# Designing a minibinder against a DinB superfamily protein

The target is a DinB superfamily protein from Acidobacteriota.

Target sequence: MAIRELVLDTHVHLAPMKMLEDLPGVDAVRPPTPLMHSVAGLVAHMDFWQHWFLQRCTGVAVPMATRAADGWPNVTAGGWPAVLARFERGLRQAADLGDDAMALDQPLHPAIQFPAMAAYTRRDALVHIAQHNSHHLGQVVSARQVLGLWPPRAGSWTW

Starting binder sequence: SVEERIKRLLRKLLELLEKVEKSGNWRKYKDEMVEIMREIIKILAENEITEMKYFNINSAAAEFIFLVSRKKPNNKDIMELVREFKQKIEQIL

Computed backbone of the complex, before any changes:
């Protein structure tokens, strides 16, 4: 399976951008329960780590976040369209980086300063993005179900 | 100070981003903006600056450099980033 498919249009679940259709900002920022993240919070979290890994794929030595809360940016109802647009742009960037077969198995330079990821190649970083996104997109489905806002126009993809 | 150096660079960059936003002509200002962005990235790395506000600046700079370096740049993506980057800088200044 090509990295492009994995990040943009996987065969495992509904495409990320289709999963996020039909969601106004007022609904996106509403936590389904006090114990669950809002859809906007989940997308902002995915977008944060997606961009972190994308920077590493382009050779920028961005440090690890020092606090867990840094990976959960606040999103206002008015700010939701911009967060969604940035997330989509990041998905396309990841797909484009994954199309470069010569670069995929090259180690990241400089290496990530976290032992479990120190040997990461571009492929490892892009697969990490895809897997992390799929994990949180499952939470998006649950959040939308609790809110009564599932499925989107594209359907539920309930295989 | 290091922070004053960064802010001077951010003020210069903000002026260029405003010109791009008004004109749509990022190609005219690309090389100057990228030079400033690379200097900011360098200063942040050399001084091990990890504050969230500068992480966001570093991230926007890296993304801009990537987008404008593509064989076939996506104008819509670049202009969206220009607006976002401008807002990020304004929050610091």
């Amino acid at each position: 399976m090509a990295i492009r498919e994995l990040v943009l249009d996987t065969h495992v679940h509904l495409a990320p951008m289709k999963m996020l259709e039909d969601l106004p900002g007022v609904d996106a920022v509403r936590p389904p329960t006090p114990l669950m993240h809002s859809v906007a919070g989940l997308v902002a979290h995915m977008d944060f780590w997606q961009h972190w890994f994308l920077q590493r794929c382009t050779g920028v030595a961005v440090p690890m976040a020092t606090r867990a809360a840094d990976g959960w940016p606040n999103v206002t109802a008015g700010g939701w369209p911009a967060v969604l647009a940035r997330f989509e742009r990041g998905l396309r960037q990841a797909a484009d980086l994954g199309d470069d077969a010569m670069a995929l198995d090259q180690p990241l330079h400089p290496a990530i300063q976290f032992p479990a990821m120190a040997a990461y190649t571009r492929r490892d970083a892009l697969v990490h993005i895809a897997q992390h996104n799929s994990h949180h997109l499952g939470q998006v489905v649950s959040a939308r179900q609790v809110l009564g806002l599932w499925p989107p126009r594209a359907g539920s993809w309930t295989w | 100070s290091v922070e004053e150096r960064i802010k001077r660079l951010l003020r210069k960059l903000l002026e260029l981003l405003e010109k791009v936003e008004k004109s749509g002509n990022w190609r005219k200002y690309k090389d100057e903006m990228v030079e400033i962005m690379r200097e900011i990235i360098k200063i942040l790395a050399e001084n091990e600056i990890t504050e969230m506000k500068y992480f966001n600046i570093n991230s926007a700079a890296a993304e801009f450099i990537f987008l404008v370096s593509r064989k076939k740049p996506n104008n819509k993506d670049i202009m969206e980033l220009v607006r976002e980057f401008k807002q990020k800088i304004e929050q610091i200044l």

All structures and outcomes here are computed predictions, and none comes from a binding experiment.

## 1. What if the binder's threonine 50 changes to serine and phenylalanine 55 to histidine?

Result: The mutant is predicted to bind more weakly than its parent, the starting design, and cannot be placed reliably on the target. The parent's loop residue Thr50 rests on target Pro63, while Phe55, in helix 3, nestles against target Phe48, Trp52 and Val62. Losing a methyl group and making the ring polar could both weaken this hydrophobic packing.

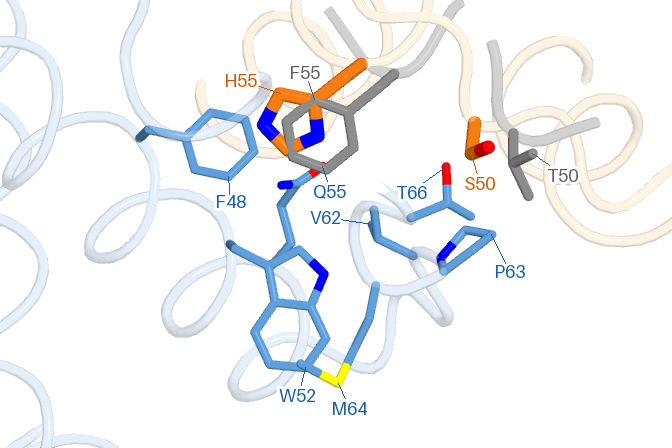
Positions 50 and 55 change to serine and histidine near target Phe48, Trp52 and Pro63, with old side chains gray, new ones orange and target residues blue. Each close-up shows one of several predicted models, with close polar atoms joined by dashes; only those that persist from model to model count as bonds in the text.

## 2. What if leucine 81 changes to glutamate and glutamate 84 to aspartate?

Result: The predicted loss is large, with no dependable pose. In the parent's helix 4, Leu81 only grazes target Arg89, while Glu84 forms a salt bridge with it. Aspartate keeps the charge but may be too short, and Glu81 may crowd an already acidic surface.

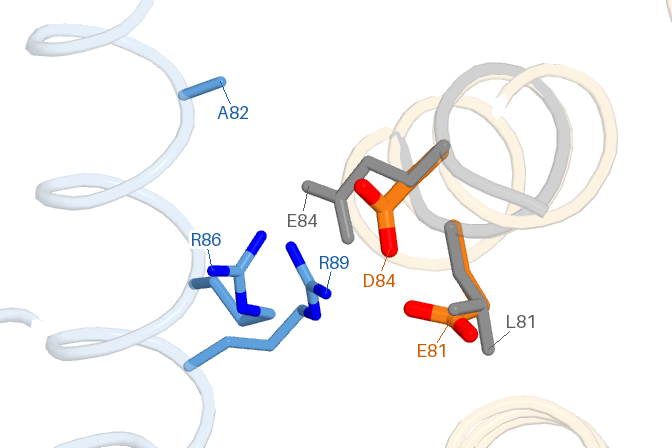
Glu81 and Asp84, overlaid on the parent's pose, appear near target Arg86 and Arg89.

## 3. What if glutamate 63 changes to methionine and glutamate 80 to serine?

Result: Predicted affinity decreases sharply, and the binder's placement becomes uncertain. The parent's glutamates reach from helices 3 and 4 to pair with target Arg89. Neutral replacements cannot balance that arginine's positive charge, which probably contributes to the loss.

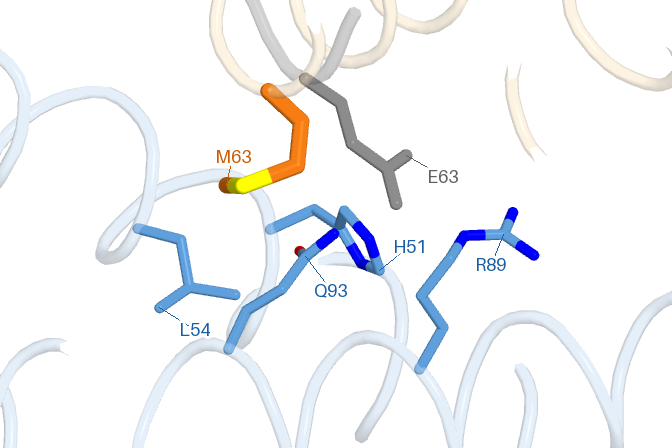
The change to Met63 is shown with target His51, Arg89 and Gln93.

## 4. What if glutamate 48 changes to glutamine, phenylalanine 55 to histidine and arginine 70 to lysine?

Result: This mutant scores below the parent in predicted binding and has no trustworthy pose. The binder's loop residue Glu48 has no lasting contact to lose, but Arg70, also in a loop, lies against target Asp96 and forms a salt bridge with it. Lysine lacks arginine's broad, flat tip, and histidine again puts polarity against a hydrophobic patch, so either could be responsible.

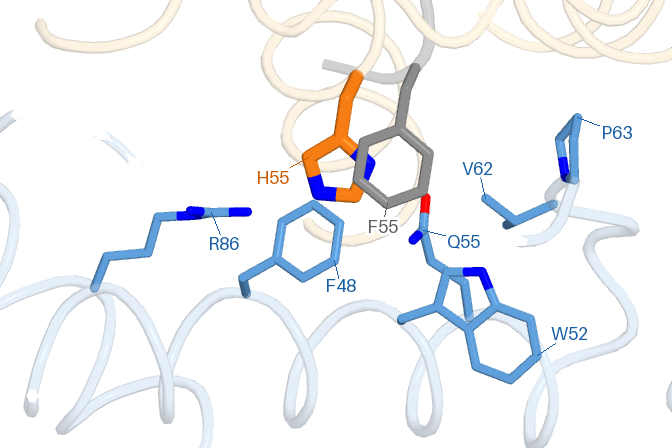
The change to His55 is shown with target Phe48, Trp52 and Val62.

## 5. What if phenylalanine 55 changes to tyrosine and aspartate 77 to glutamate?

Result: Binding is predicted to be much weaker, with no clear docking position. The parent's Asp77, in helix 4, lies against target Arg89 and pairs with Arg92. Lengthening it may misplace the charge, while tyrosine's hydroxyl may fit poorly among the nonpolar neighbors of Phe55. Even conservative changes can be costly together.

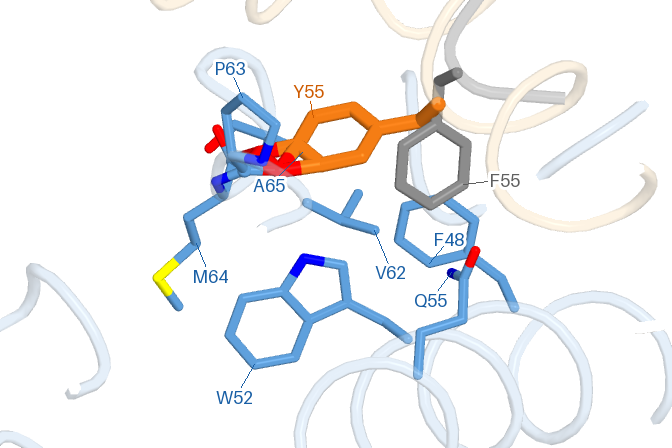
The change to Tyr55 is shown with target Phe48, Trp52 and Val62.

## 6. What if glutamate 63 changes to alanine and glutamate 80 to isoleucine?

Result: Predicted affinity falls steeply, and the pose is unresolved. As in mutant 3, neither replacement can form a salt bridge with target Arg89. A similar outcome from different side chains suggests that the missing charge is the problem.

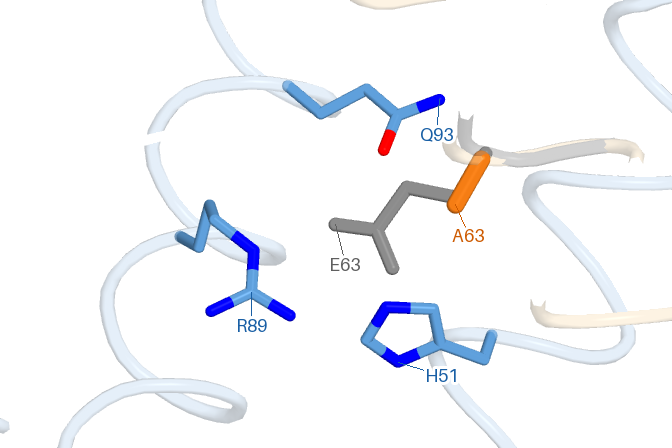
Ala63, overlaid on the parent's pose, appears near target His51, Arg89 and Gln93.

## 7. What if serine 59 changes to tryptophan, glutamate 63 to arginine and glutamate 84 to tyrosine?

Result: The mutant is predicted to bind far more weakly and finds no convincing pose. The parent's Ser59, in helix 3, has a backbone hydrogen bond with target Gln55, and tryptophan may be too bulky for such close quarters. The other changes remove acidic partners of target Arg89, and Arg63 could repel it.

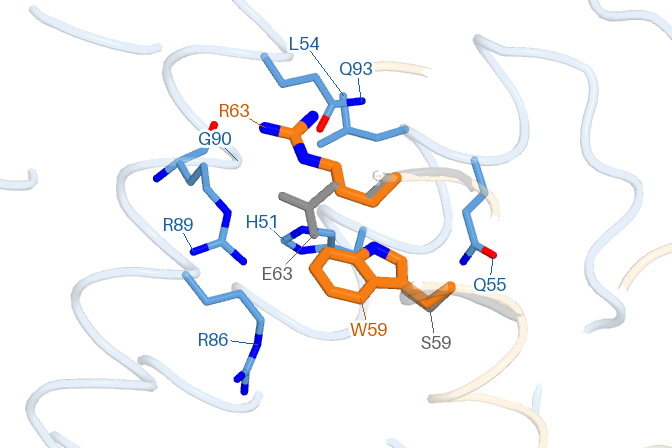
Trp59 and Arg63, overlaid on the parent's pose, appear near target His51, Gln55 and Arg89.

## 8. What if glutamate 63 changes to aspartate and phenylalanine 66 to asparagine?

Result: A large loss is predicted, and the docking is unreliable. The parent's Phe66, in helix 3, covers target Gln93 and Leu97, a surface that small, polar asparagine is poorly suited to bury. Asp63 may also fall short of target Arg89.

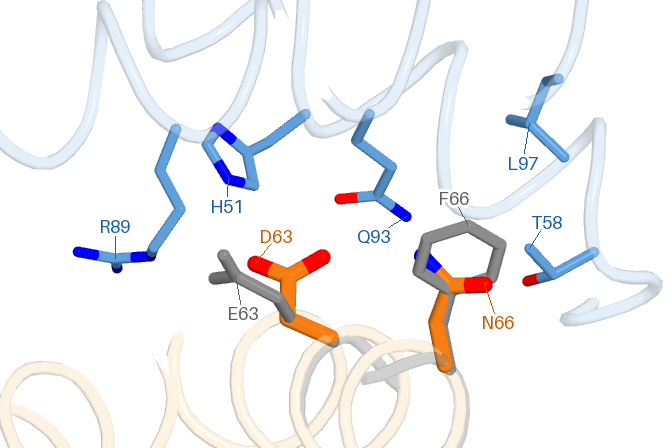
Asp63 and Asn66, overlaid on the parent's pose, appear near target Arg89, Gln93 and Leu97.

## 9. What if glutamate 51 changes to glycine and lysine 88 to phenylalanine?

Result: Predicted affinity increases, and this mutant becomes the parent. Lys88, in helix 4, holds a positive charge close to target Arg86, whereas neutral Phe88 just brushes that arginine. Relief of repulsion is a plausible explanation. Loop position 51 has no persistent target contact before or after, but an indirect contribution from glycine remains possible.

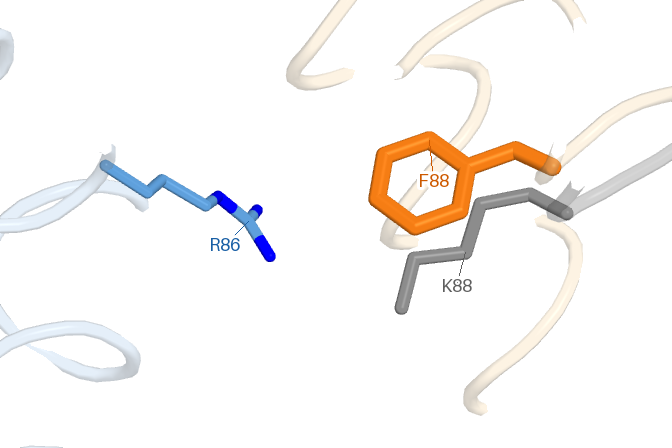
The change to Phe88 is shown with target Arg86.

## 10. What if phenylalanine 66 changes to leucine, aspartate 77 to isoleucine and leucine 81 to glutamine?

Result: In predicted binding, the mutant scores far below its new parent, and its pose is uncertain. Ile77 cannot keep the salt bridge with target Arg92, and Leu66 may cover Gln93 and Leu97 less fully than a ring does. Position 81 has little contact to lose, though a polar residue could affect the binder's own packing.

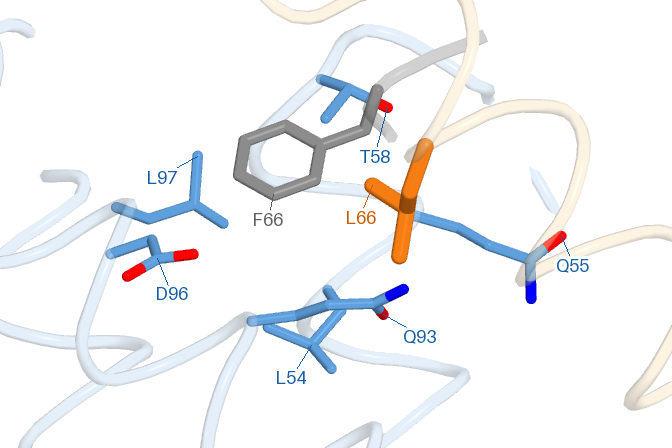
The change to Leu66 is shown with target Gln93, Asp96 and Leu97.

## 11. What if phenylalanine 55 changes to histidine and leucine 81 to glutamate?

Result: Much weaker binding is predicted, with no reliable placement. Both changes make a hydrophobic side chain polar, one against target Phe48, Trp52 and Val62 and the other at the fringe of Arg89. Any attraction between Glu81 and that arginine appears insufficient to rescue the pair.

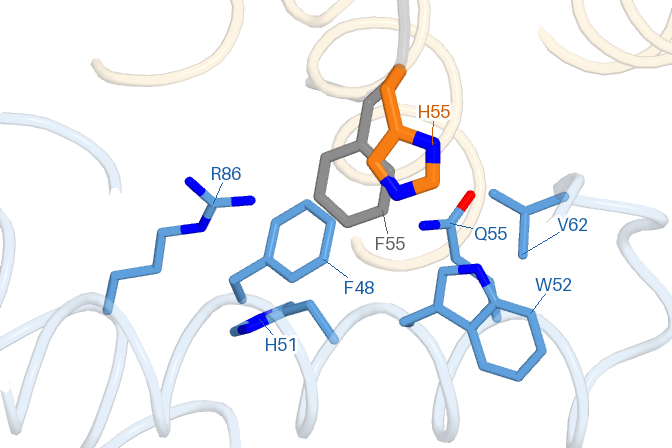
His55, overlaid on the parent's pose, appears near target Phe48, Trp52 and Val62.

## 12. What if methionine 52 changes to histidine, phenylalanine 66 to leucine and glutamate 84 to leucine?

Result: The predicted loss is severe, and no pose is credible. Met52, in helix 3, lies against target Phe48 and Asp70, where a rigid, polar ring may fit less well. This parent's Glu84 forms salt bridges with both Arg86 and Arg89 of the target, which leucine cannot do. The smaller side chain at 66 may add to the cost.

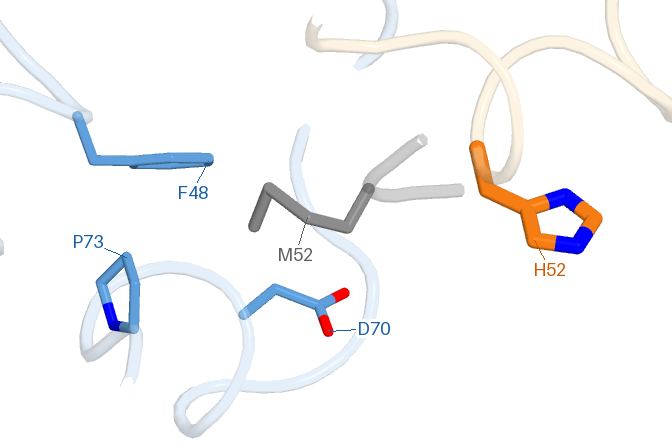
His52, overlaid on the parent's pose, appears near target Phe48, Asp70 and Pro73.

## 13. What if leucine 44 changes to isoleucine, methionine 52 to isoleucine and serine 59 to alanine?

Result: The mutant is predicted to bind far more tightly and becomes the parent. In helix 2, Ile44 settles against target Pro63, where Leu44 has no consistent contact, and the binder's Thr50 lets go of that proline. Ile52 keeps the contact with target Phe48 but leaves Asp70.

Ser59 touches target Gln55 and hydrogen bonds with Gln55 and Arg86, while Ala59 rests on His51 instead. Target Arg86 gains a hydrogen bond from the binder's Asn56 and packing from Phe88. A closer nonpolar fit may explain the gain, though no single change can be credited.

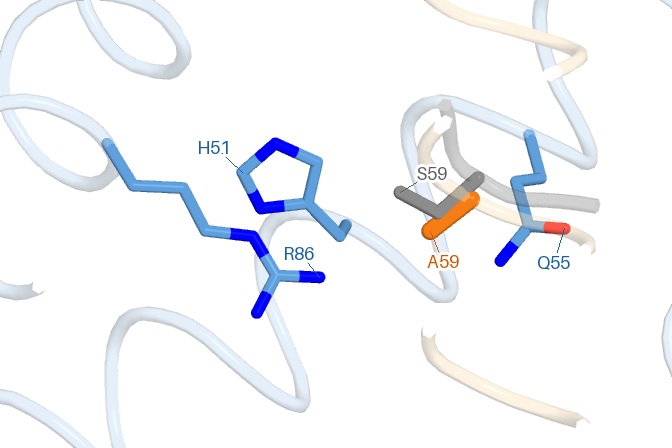
The change to Ala59 is shown with target His51, Gln55 and Arg86.

## 14. What if isoleucine 41 changes to glutamine and leucine 81 to glutamate?

Result: Predicted affinity decreases greatly, leaving the pose in doubt. The parent's Ile41, in helix 2, makes a hydrophobic contact with target Val60, which glutamine would suit less well. Glu81 also appears in other large predicted losses, so it may share the blame.

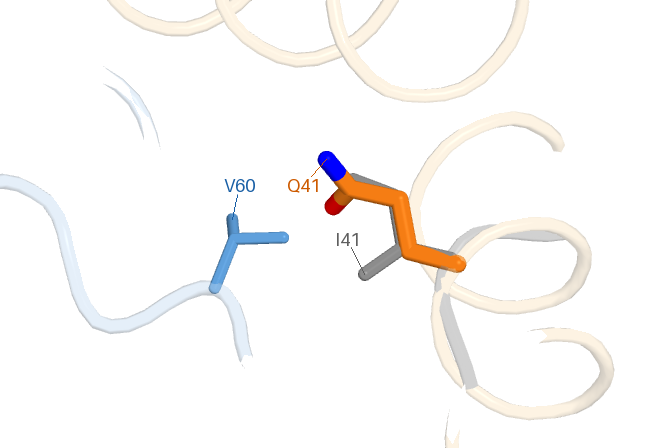
Gln41, overlaid on the parent's pose, appears near target Val60.

## 15. What if glutamate 48 changes to glutamine, glutamate 63 to methionine and glutamate 80 to serine?

Result: The mutant scores far below the parent in predicted binding, though it keeps a pose. The binder's position 48 skims target Pro63 either way. Met63 lies against target Arg89 and Gln93, Ser80 hydrogen bonds with Arg89, and the binder's Asp77 stops packing against that arginine. These neutral contacts seem poor substitutes for the glutamates' salt bridges.

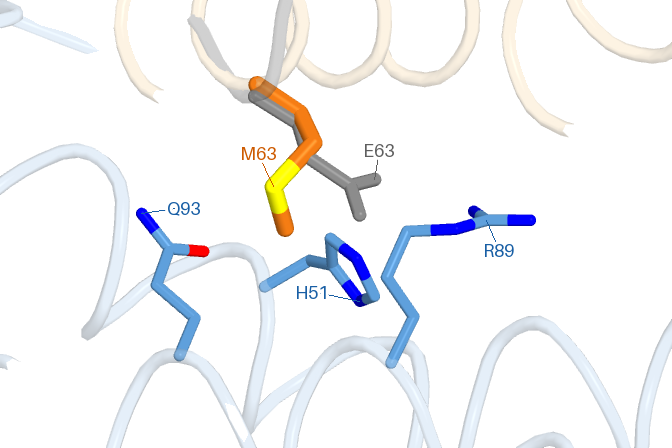
The change to Met63 is shown with target His51, Arg89 and Gln93.

## 16. What if phenylalanine 55 changes to histidine and glutamate 63 to methionine?

Result: The predicted loss is large. His55 still touches target Phe48 and Trp52 and adds a hydrogen bond to the Phe48 backbone, but loses the parent's contacts with His51 and Val62. Met63 again trades its salt bridge for packing against target Arg89 and Gln93.

Elsewhere, the binder's Ala62 meets target Gln55, while Asn56 loses its bond to Arg86 and Asp77 its packing on Arg89. The new contacts apparently do not repay what is given up.

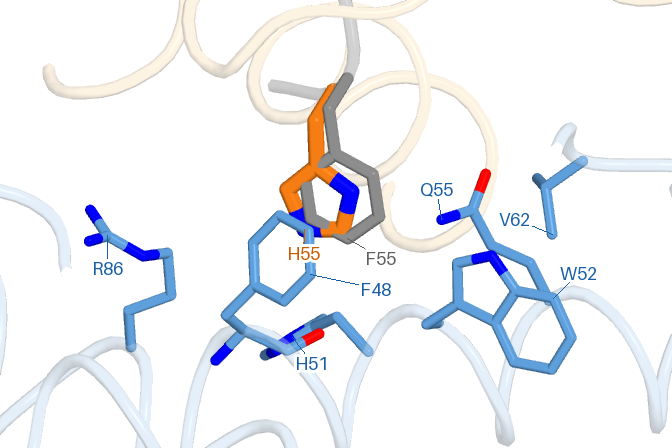
The change to His55 is shown with target Phe48, His51, Trp52 and Val62.

## 17. What if glutamate 48 changes to arginine, phenylalanine 66 to leucine and aspartate 77 to glutamine?

Result: Far weaker binding is predicted, without a dependable pose. Gln77 lacks the charge that pairs with target Arg92, and Leu66 offers less surface to Gln93 and Leu97. The parent's Glu48 hardly meets target Pro63, so contacts say little about reversing its charge.

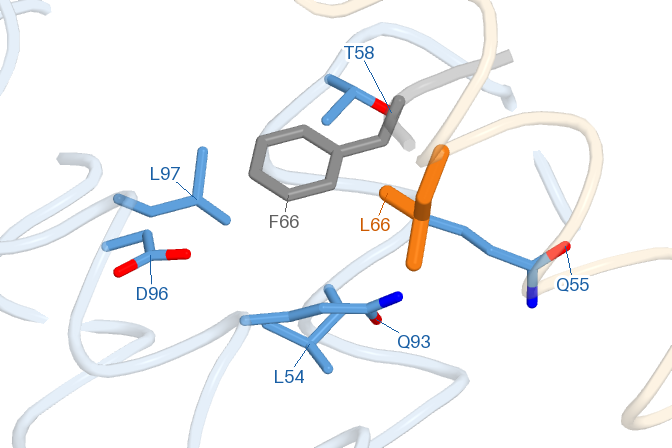
The change to Leu66 is shown with target Gln93, Asp96 and Leu97.

## What the target wants from a binder

The best design is mutant 13, which carries Ile44, Gly51, Ile52, Ala59 and Phe88. It is predicted to bind far more tightly than the start, with a confidently modelled interface.

Final binder sequence: SVEERIKRLLRKLLELLEKVEKSGNWRKYKDEMVEIMREIIKIIAENEITGIKYFNINAAAAEFIFLVSRKKPNNKDIMELVREFKQFIEQIL

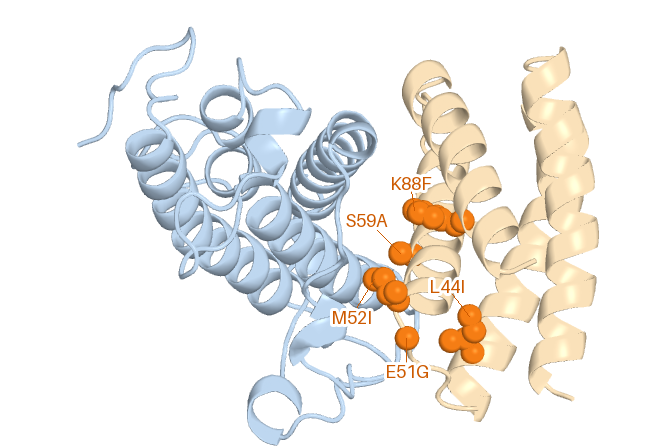
The final complex is shown with the target pale blue, the binder pale orange and side chains that differ from the start as orange spheres.

The predictions favor nonpolar side chains along the target's hydrophobic loop and neighboring helix. The binder's Ile41, Ala45 and Ile44 meet target Val60, Ala61 and Pro63, respectively. Ile52 and Phe55 cover the patch around target Phe48, small Ala59 fits against His51, and Phe66 covers Gln93 and Leu97.

They also favor acids facing the target's arginines: Glu63, Glu80 and Glu84 at Arg89, Glu84 also at Arg86, and Asp77 at Arg92. The binder's Arg70 complements target Asp96, while Asn56 and Asn58 hydrogen bond with Arg86 and Gln55.

The predictions disfavor neutralizing or resizing those acids, placing positive charge at 88, adding polarity at 41, 52, 55 or 81, and shrinking Phe66. Every mutant combines changes, so these preferences are inferences about positions never tested alone.